# Mutating a nanobody against a bacterial tetraphosphatase

The target is the symmetrical bis(5'-nucleosyl)-tetraphosphatase of an Acholeplasmataceae bacterium. The site is a mostly helical surface with adjoining loops, where hydrophobic side chains lie among charged and polar ones.

Target sequence: MDYKVLMLKKLRSYPKRINHTLNVLERALELGKLYNASLEVLEVASLLHDITKYHTKEEHLNLVKDESILKCYDESLHHSISAYYYAKEIGIKDAKILEAIRYHIWGKVEMNLETMILVVSDYTEKDRKFKEAKTAYKIAKEDIVKGYLYIMEKTMEYLIKNNINPHKEQIKVYNYYKEKCKGEIDARKNS

The binder is a 125-residue nanobody, whose variable loops are called CDR1, CDR2 and CDR3.

Starting sequence: QVQLVESGGGLVQTGGSLRLSCAASGRTFSLLLMGWFRQAPGKEREFVSSISLYISSTFYANSVKGRFTISRDNAKNTVYLQMNSLKAEDTAVYYCAAAIGFGPRRGLPSAYDYWGQGTQVTVSS

This is the structural model for those sequences.
């Protein structure tokens, strides 16, 4: 199946989303080459990660089938869940592709390397105009885990400044990786 | 401070199998990568395989894909290299290596912060 053609068709009314998706793909393949990750996984997961972004609540539910799953997450996260089910529906069986789509917003504990690369690529794609995206990209080229942690810190800081509590799952995943990398962020500040 | 101790080397015939172990001790909580390099007489140390300890990722040199399998214990302090279908060109000293970061060049010795003393693997025809 040609997933690029599928994405272009499904998102045809949303040219900014198409551009974002292609930029994420470009960054994911760049980082994937750098880290010797699976380029096939990254290509398919990048192309499909936002495929259900503009689905209605009913369309998300038609894919997920279980409203209780969607109720665990705020509406801005529903597309990662419904895109996972969409990918399964169109015949994708590769567990790494499915994981990357499902968890592309903030990852999971013990995530595949490709999942972490997609999380970073989504935040750092070339048309992101904010300073934190450029900084995250520079860090990620040197250490993918430190780049990921920087992104989680900045997204959670943004939410807190806007009086929004980060999701418990995001905090759990952040703390998991932060405990493995304790002290390394401080070392970068001193250099 | 981390210390790495390899075991499991030895003499084996072509087509045989060996399992190498690398036990890490000391401040192991910060280790993100562990892996294996090898050095044959007169050659440079070359990458064999690596495993990430808290991210699901394995990486293999092309020369060992399909024959070697890297794995880890549940505590992530011991890494194993299962070597099957051994060939004469696999003869080398095998070194365990570990890193506190997850940089891009896992196939280069410079990506690793700690090294073991090595274990000899000899494959006879």
């Amino acid at each position: 199946m040609d997933y690029k053609v599928l994405m272009l068709k499904k998102l045809r009314s949303y040219p900014k989303r198409i551009n974002h998706t292609l930029n994420v793909l470009e960054r994911a393949l760049e980082l994937g080459k750098l880290y010797n990750a699976s380029l096939e996984v990254l290509e398919v997961a990048s192309l499909l990660h936002d495929i259900t972004k503009y689905h209605t609540k009913e369309e998300h539910l038609n894919l997920v089938k279980d409203e209780s799953i969607l109720k665990c997450y705020d509406e801005s996260l529903h597309h990662s869940i419904s895109a996972y089910y969409y990918a399964k529906e169109i015949g994708i069986k590769d567990a790494k592709i499915l994981e990357a789509i499902r968890y592309h917003i903030w990852g999971k504990v013990e995530m595949n390397l490709e999942t972490m690369i997609l999380v970073v690529s989504d935040y750092t794609e070339k048309d992101r105009k904010f300073k934190e995206a450029k900084t995250a990209y520079k860090i990620a080229k040197e250490d993918i885990v430190k780049g990921y942690l920087y992104i989680m810190e900045k997204t959670m800081e943004y939410l807190i400044k806007n009086n929004i509590n980060p999701h418990k799952e995001q905090i759990k995943v952040y703390n998991y990786y932060k405990e493995k990398c304790k002290g390394e962020i401080d070392a970068r500040k001193n250099s | 401070q981390v210390q790495l101790v390899e075991s499991g080397g030895g003499l084996v015939q072509t087509g045989g199998s060996l399992r190498l172990s690398c036990a890490a001790s000391g401040r192991t909580f910060s280790l993100l990568l562990m892996g294996w390099f090898r050095q044959a007489p007169g050659k440079e140390r070359e990458f064999v395989s690596s495993i990430s300890l808290y991210i699901s990722s394995t990486f293999y040199a092309n020369s060992v894909k399909g024959r070697f399998t890297i794995s880890r214990d549940n505590a992530k302090n011991t890494v194993y290299l299962q070597m099957n279908s051994l060939k004469a060109e696999d003869t080398a000293v095998y070194y365990c290596a570990a890193a506190i970061g997850f940089g891009p060049r896992r196939g280069l010795p410079s990506a690793y912060d700690y090294w073991g003393q090595g274990t000899q693997v000899t494959v006879s025809s």

All structures and outcomes here are computed predictions, plausible but not verified by measurement. Residues are numbered sequentially along each chain, not by an antibody scheme. Each mutant is made from and compared with the template, meaning the best design so far.

## Mutant 1: Y54F

Binder Tyr54, in CDR2, rests against target Tyr176 and Lys180, and its backbone hydrogen-bonds to target Tyr177. What does Y54F, which removes the hydroxyl, do to predicted affinity?

Result: It lowers it. Phe54 lies against target Val145, Tyr177 and Lys180, and its backbone bond switches to Tyr176. Binder Ile55 also trades target Met116 for Tyr177. The more hydrophobic ring may settle differently and draw its neighbour out of place.

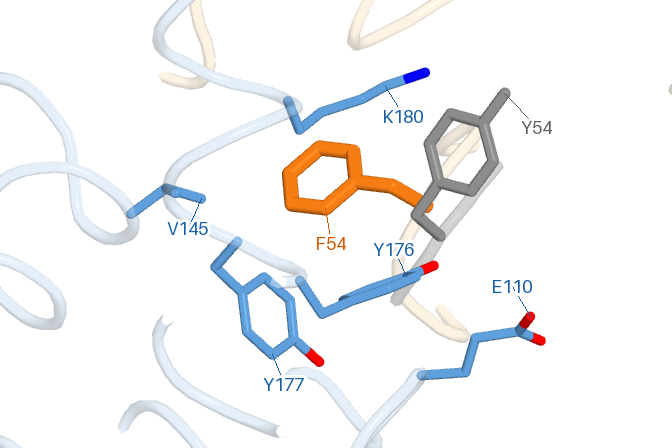
Y54F is shown near target Tyr176, Tyr177 and Lys180, with the old side chain gray, the new one orange and target residues blue. In every panel, a dashed line is a polar contact in that particular model; the text counts only contacts that most of the models share.

## Mutant 2: S57I

Binder Ser57, in CDR2, touches target Leu113. Is it true that S57I would leave predicted binding unaffected?

Result: No, binding is predicted to drop sharply. The model finds no reliable placement for this mutant. Although isoleucine is a natural partner for leucine, its branched side chain may need more room than this position offers.

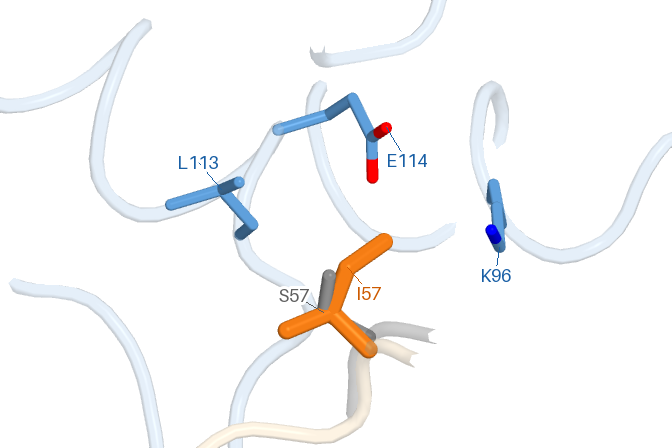
S57I is shown with target Lys96, Leu113 and Glu114.

## Mutant 3: F102K

In CDR3, binder Phe102 nestles among target Tyr35, Leu113, Ile144 and Val145, while its backbone hydrogen-bonds to Asp143 and to the backbone of Ile144. Should F102K be expected to bind worse than the template?

Result: Yes, far worse, and the predicted complex is too uncertain to read contacts from. Lysine's long, positively charged chain may be hard to accommodate in this hydrophobic patch, though the cause is unresolved.

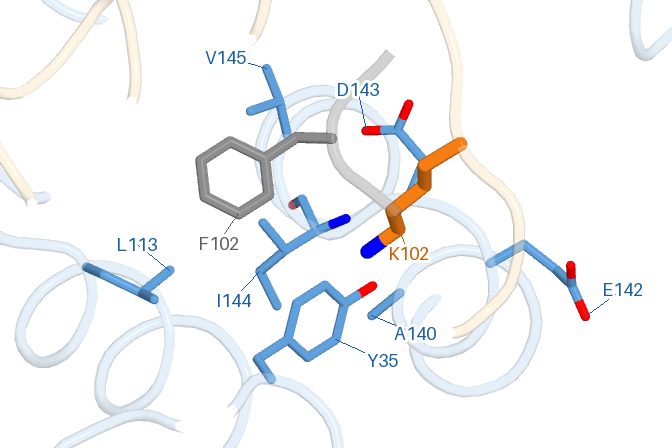
F102K is laid onto the template's pose beside target Tyr35, Leu113, Ile144 and Val145.

## Mutant 4: S56A

Binder Ser56, in CDR2, touches target Asn112 and forms backbone-to-backbone hydrogen bonds with target Met111 and Leu113. After S56A, how well is the binder predicted to bind?

Result: Probably about as well as before, and the mutation is not kept. Ala56 makes the same contacts, and binder Leu32 now meets target Lys180. Because the hydrogen bonds come from the main chain, the serine hydroxyl appears dispensable.

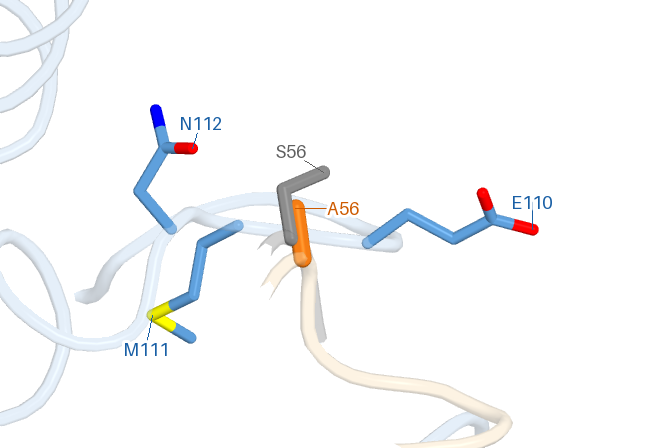
S56A is shown with target Glu110, Met111 and Asn112.

## Mutant 5: I55Y

Binder Ile55, in CDR2, sits against the hydrophobic target residues Leu113 and Met116. What does I55Y do to predicted affinity?

Result: It lowers it greatly, and no dependable binding arrangement emerges. A large, flat ring with a polar tip probably fits poorly in a space that suits compact isoleucine.

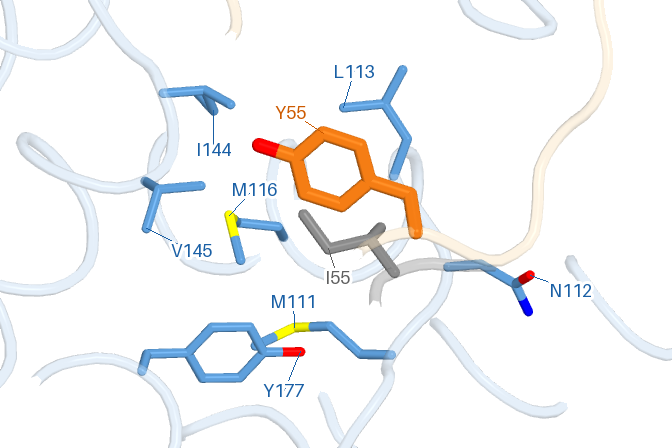
I55Y is shown with target Leu113, Met116 and Tyr177.

## Mutant 6: F59R

Binder Phe59, in CDR2, leans on target Asn36. Is it true that F59R would leave predicted binding unaffected?

Result: Yes, essentially unaffected, so the template keeps Phe59. Arg59 touches the same asparagine. This contact with a polar loop residue seems not to require an aromatic ring.

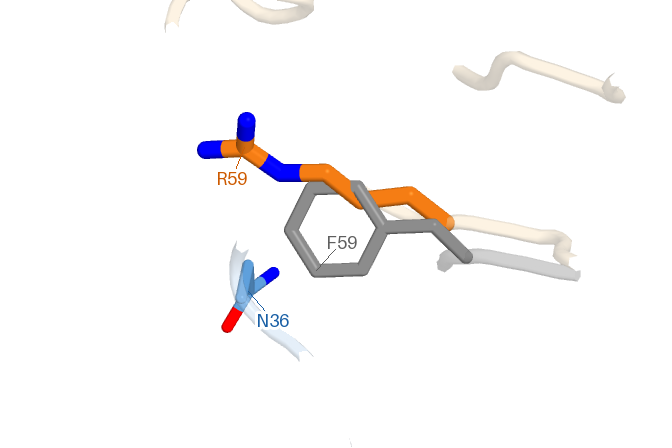
F59R is shown with target Asn36.

## Mutant 7: P104I

Binder Pro104, in CDR3, lies against target Leu34, Tyr35 and Glu142. Should P104I be expected to bind worse than the template?

Result: Yes, much worse, with no trustworthy model of the complex. Isoleucine is nonpolar too, but lacks the ring by which proline restrains the backbone. That restraint, or the ring's compact shape, may be what matters.

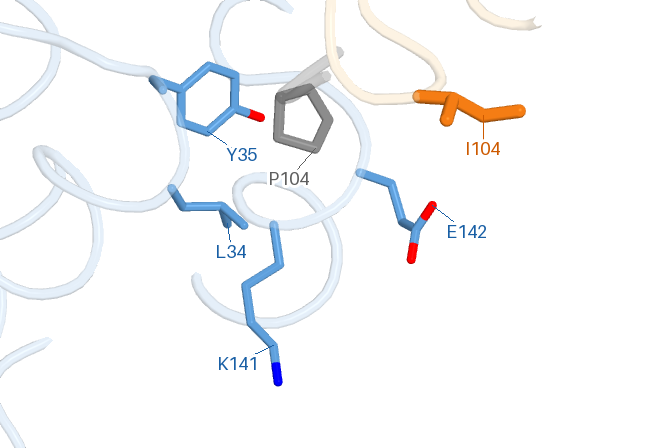
P104I is laid onto the template's pose beside target Leu34, Tyr35 and Glu142.

## Mutant 8: P104K

P104K puts a positive charge where binder Pro104 meets target Leu34, Tyr35 and the acidic Glu142. After this mutation, how well is the binder predicted to bind?

Result: Probably far less well than before. The model cannot place the binder with any certainty. Any attraction to the glutamate seems insufficient to make up for losing proline's shape and stiffness.

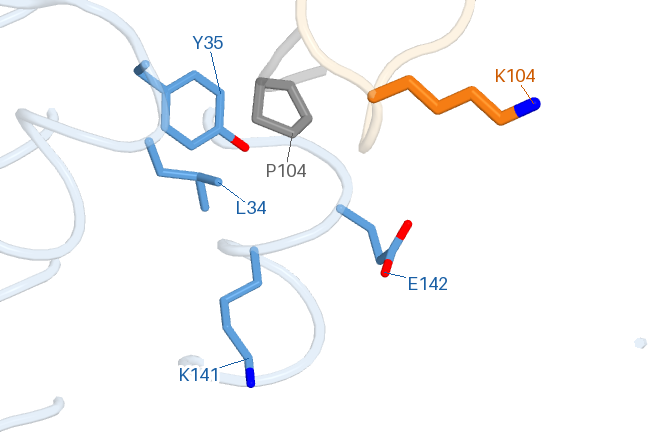
P104K is laid onto the template's pose beside target Leu34, Tyr35, Lys141 and Glu142.

## Mutant 9: I55L

I55L replaces binder Ile55, which contacts target Leu113 and Met116, with its isomer leucine. What does this do to predicted affinity?

Result: It lowers it steeply, leaving the bound position uncertain. Leucine has the same size and similar hydrophobicity but branches one carbon farther from the backbone. Together with I55Y, this suggests that the position depends on exact shape.

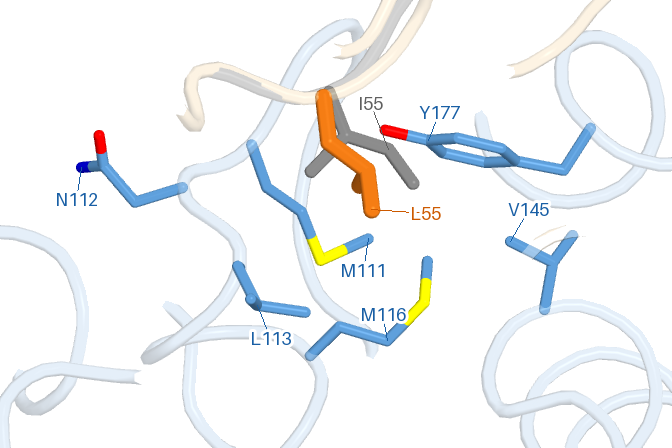
I55L is shown with target Leu113, Met116 and Val145.

## Mutant 10: P104R

Arginine can pair with acids and stack on aromatic rings, and binder Pro104 touches target Glu142 and Tyr35 as well as Leu34. Is it true that P104R would leave predicted binding unaffected?

Result: No, binding is predicted to fall a long way, and no convincing complex forms in the model. Hydrophobic and charged replacements fare alike, which points to the loss of proline itself.

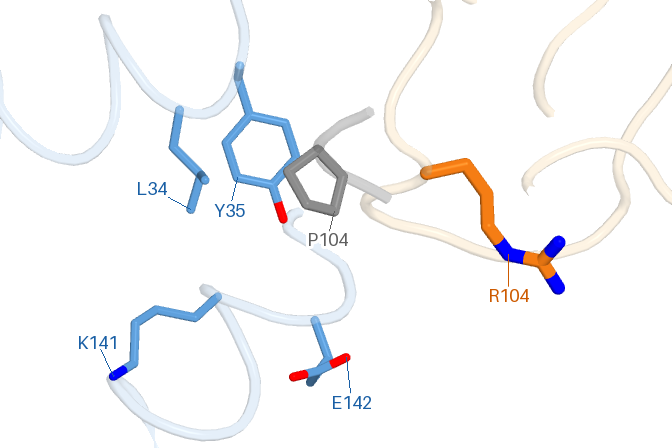
P104R is laid onto the template's pose beside target Leu34, Tyr35 and Glu142.

## Mutant 11: G101R

Binder Gly101, in CDR3, only grazes target Asp143. Should G101R be expected to bind worse than the template?

Result: No, it is predicted to bind better, and this mutant becomes the template. Arg101 also makes only marginal contact with target Asp143, so the contacts do not explain the gain. Longer-range attraction to that acidic residue, or a less flexible loop once glycine is gone, might contribute.

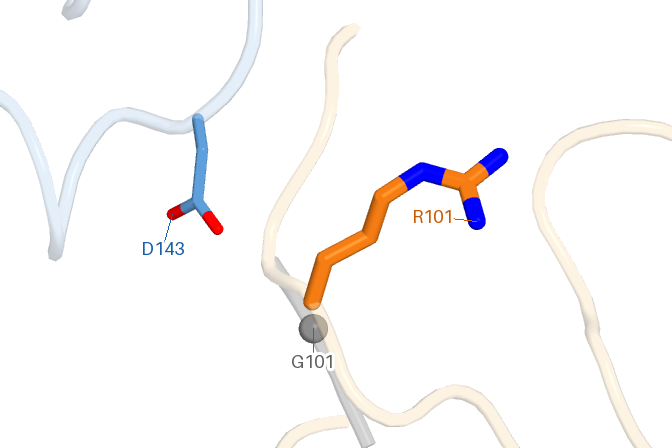
G101R is shown with target Asp143.

## Mutant 12: S57R

In the template, which now carries G101R, binder Ser57 still touches target Leu113. After S57R, how well is the binder predicted to bind?

Result: Probably much less well than before. Arg57 keeps that contact and hydrogen-bonds to the backbone of target Asn36, while binder Ile55 and Arg106 gain contacts with target Asn112 and Tyr35, respectively. However, binder Ser56 loses its backbone bond to target Leu113, binder Phe59 leaves target Asn36, and binder Pro104 leaves target Glu142. The added bulk probably displaces CDR2, costing more than the new contacts return.

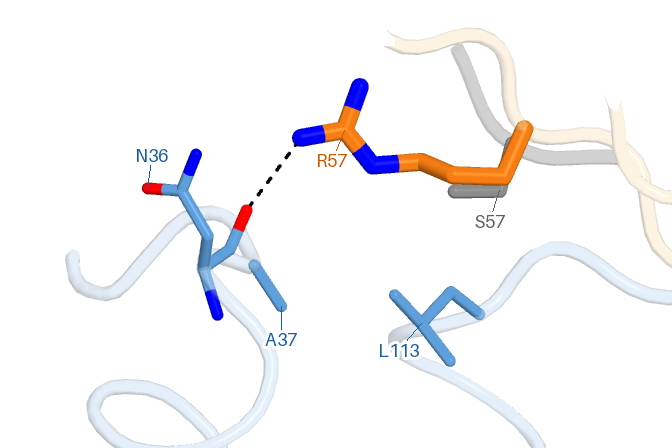
S57R is shown with target Asn36, Ala37 and Leu113.

## Mutant 13: F102E

Binder Phe102 contacts target Tyr35, Leu113, Ile144 and Val145, and shares a backbone hydrogen bond with Ile144. What does F102E do to predicted affinity?

Result: Nothing meaningful; predicted affinity holds steady, and the template is unchanged. Glu102 keeps the backbone bond and the contacts with target Ile144 and Val145, but gives up Tyr35 and Leu113. Binder Arg106 loses its bond to the backbone of target Tyr35. New contacts may compensate: binder Ile55 reaches target Tyr177, and binder Lys76 forms a salt bridge with target Glu110. A ring thus seems optional in this template. Why lysine fares so much worse is unclear, particularly as that mutant lacks G101R.

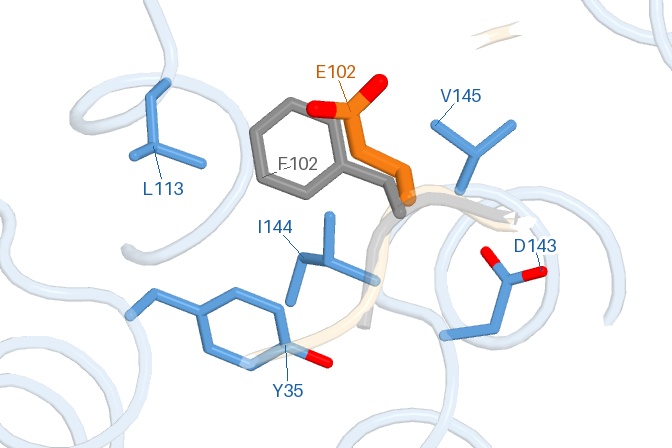
F102E is shown with target Tyr35, Leu113, Ile144 and Val145.

## Mutant 14: S57Q

S57Q places a longer, uncharged polar side chain where binder Ser57 meets target Leu113. Is it true that this would leave predicted binding unaffected?

Result: No, binding is predicted to drop. Gln57 still touches target Leu113, but binder Ser56 loses its backbone bond to that residue, as it does with S57R. Isoleucine, arginine and glutamine differ in chemistry yet are all larger than serine, so size is the likely problem.

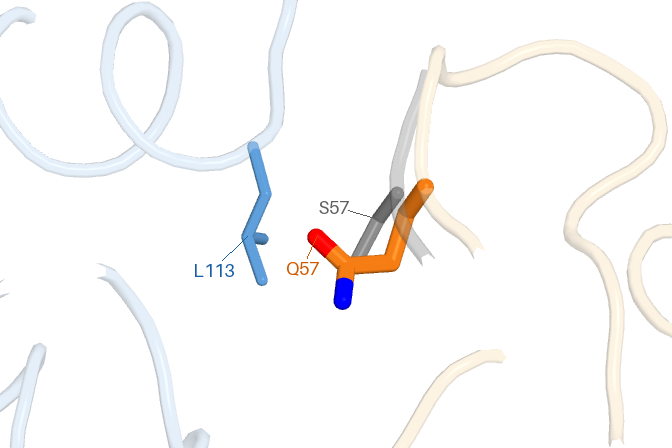
S57Q is shown with target Leu113.

## Mutant 15: F102Y

F102Y adds a hydroxyl to the binder ring that sits among target Tyr35, Leu113, Ile144 and Val145. Should this mutant be expected to bind worse than the template?

Result: No, it is predicted to bind better, and F102Y joins G101R in the template. Tyr102 retains all that packing and the backbone bond with target Ile144. Binder Arg105 now rests on target Leu34, and the backbones of binder Tyr54 and Arg106 gain hydrogen bonds to target Tyr177 and Asn36, respectively. The hydroxyl shows no bond of its own to the target, so the benefit may come from better seating of the loops.

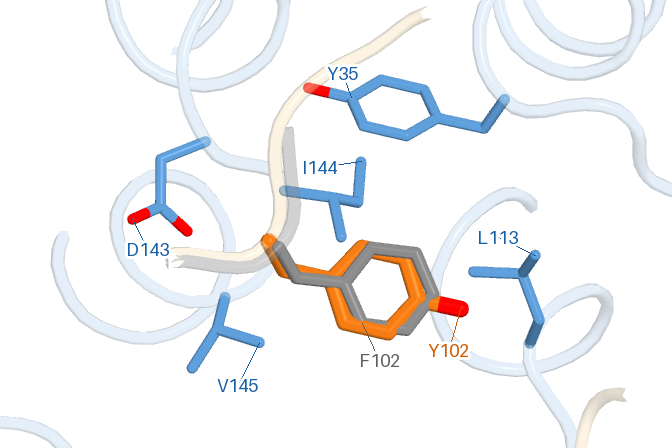
F102Y is shown with target Tyr35, Leu113, Ile144 and Val145.

## Mutant 16: R106Y

In CDR3, the side chain of binder Arg106 hydrogen-bonds to the backbones of target Tyr35 and Asn36, and its own backbone bonds to Asn36. After R106Y, how well is the binder predicted to bind?

Result: Probably far less well than before. Tyr106 hydrogen-bonds to target Asn36, but the bonds to the target backbone disappear. Binder Arg105 also loses its packing and backbone bond with target Leu34. Arginine can donate hydrogen bonds to neighbouring carbonyls at once, which probably anchors this stretch of CDR3 in a way tyrosine cannot.

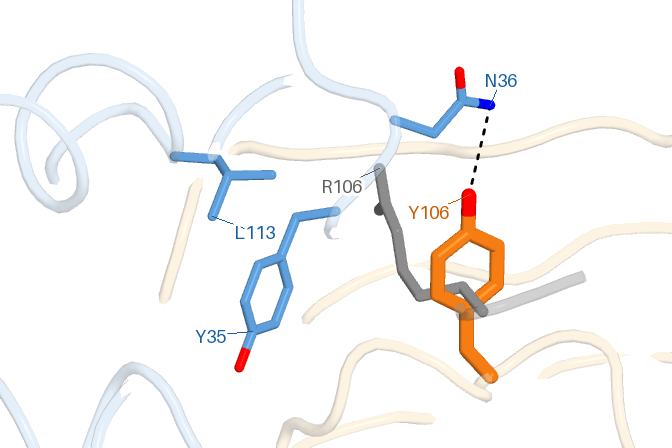
R106Y is shown with target Tyr35, Asn36 and Leu113.

## Mutant 17: P104I

With G101R and F102Y nearby, binder Pro104 still lies against target Leu34, Tyr35 and Glu142. What does P104I do to predicted affinity in this template?

Result: It lowers it greatly, and the model again settles on no reliable complex. The changes elsewhere in CDR3 apparently do not relieve the need for proline.

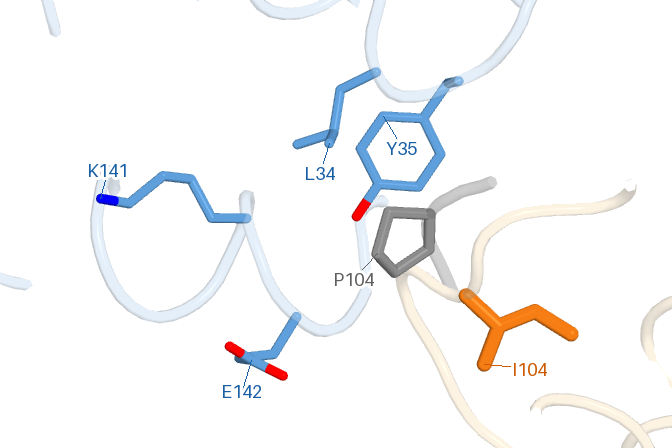
P104I is laid onto the template's pose beside target Leu34, Tyr35, Lys141 and Glu142.

## The final design

The best design overall carries G101R and F102Y, and is predicted to bind far better than the starting nanobody.

Final sequence: QVQLVESGGGLVQTGGSLRLSCAASGRTFSLLLMGWFRQAPGKEREFVSSISLYISSTFYANSVKGRFTISRDNAKNTVYLQMNSLKAEDTAVYYCAAAIRYGPRRGLPSAYDYWGQGTQVTVSS

Its interface is modelled with confidence. Besides the central CDR2 and CDR3 contacts, binder Phe29 and Ser30 in CDR1 touch target Gly183, binder Ile100 meets target Glu184, and binder Arg72 in the framework forms a salt bridge with target Glu110.

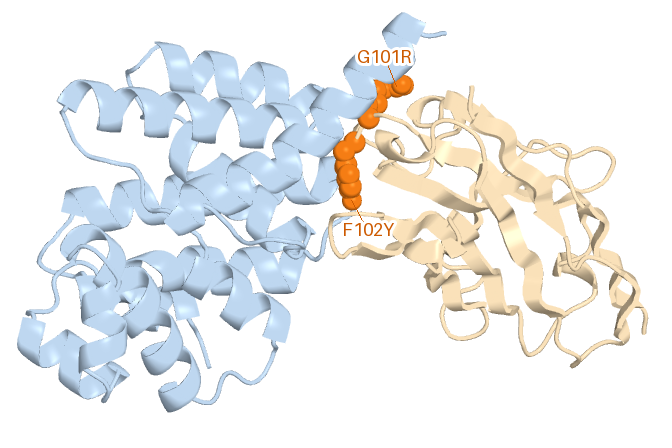
The final complex is shown with the target pale blue, the binder pale orange and the side chains that differ from the start as orange spheres.

## What this target wants from a binder

In CDR2, the predictions favor a close fit: tyrosine at 54 against target Tyr176 and Lys180, and isoleucine at 55 against target Leu113 and Met116. Binder position 56 pairs with the target backbone and accepts serine or alanine, while a small serine at 57 appears to protect that pairing. Position 59 accepts phenylalanine or arginine.

In CDR3, they favor arginine over glycine at 101, and tyrosine at 102 on the patch formed by target Tyr35, Leu113, Ile144 and Val145. They also favor keeping binder Pro104 against target Leu34 and Tyr35, and binder Arg106 to grip the backbone of target Tyr35 and Asn36.

The predictions argue against larger residues at binder position 57, lysine at 102, tyrosine at 55 or 106, and replacing Pro104. Even the conservative mutations Y54F and I55L weaken predicted binding, so this surface appears to need matching shape and intact backbone hydrogen bonds as well as suitable chemistry.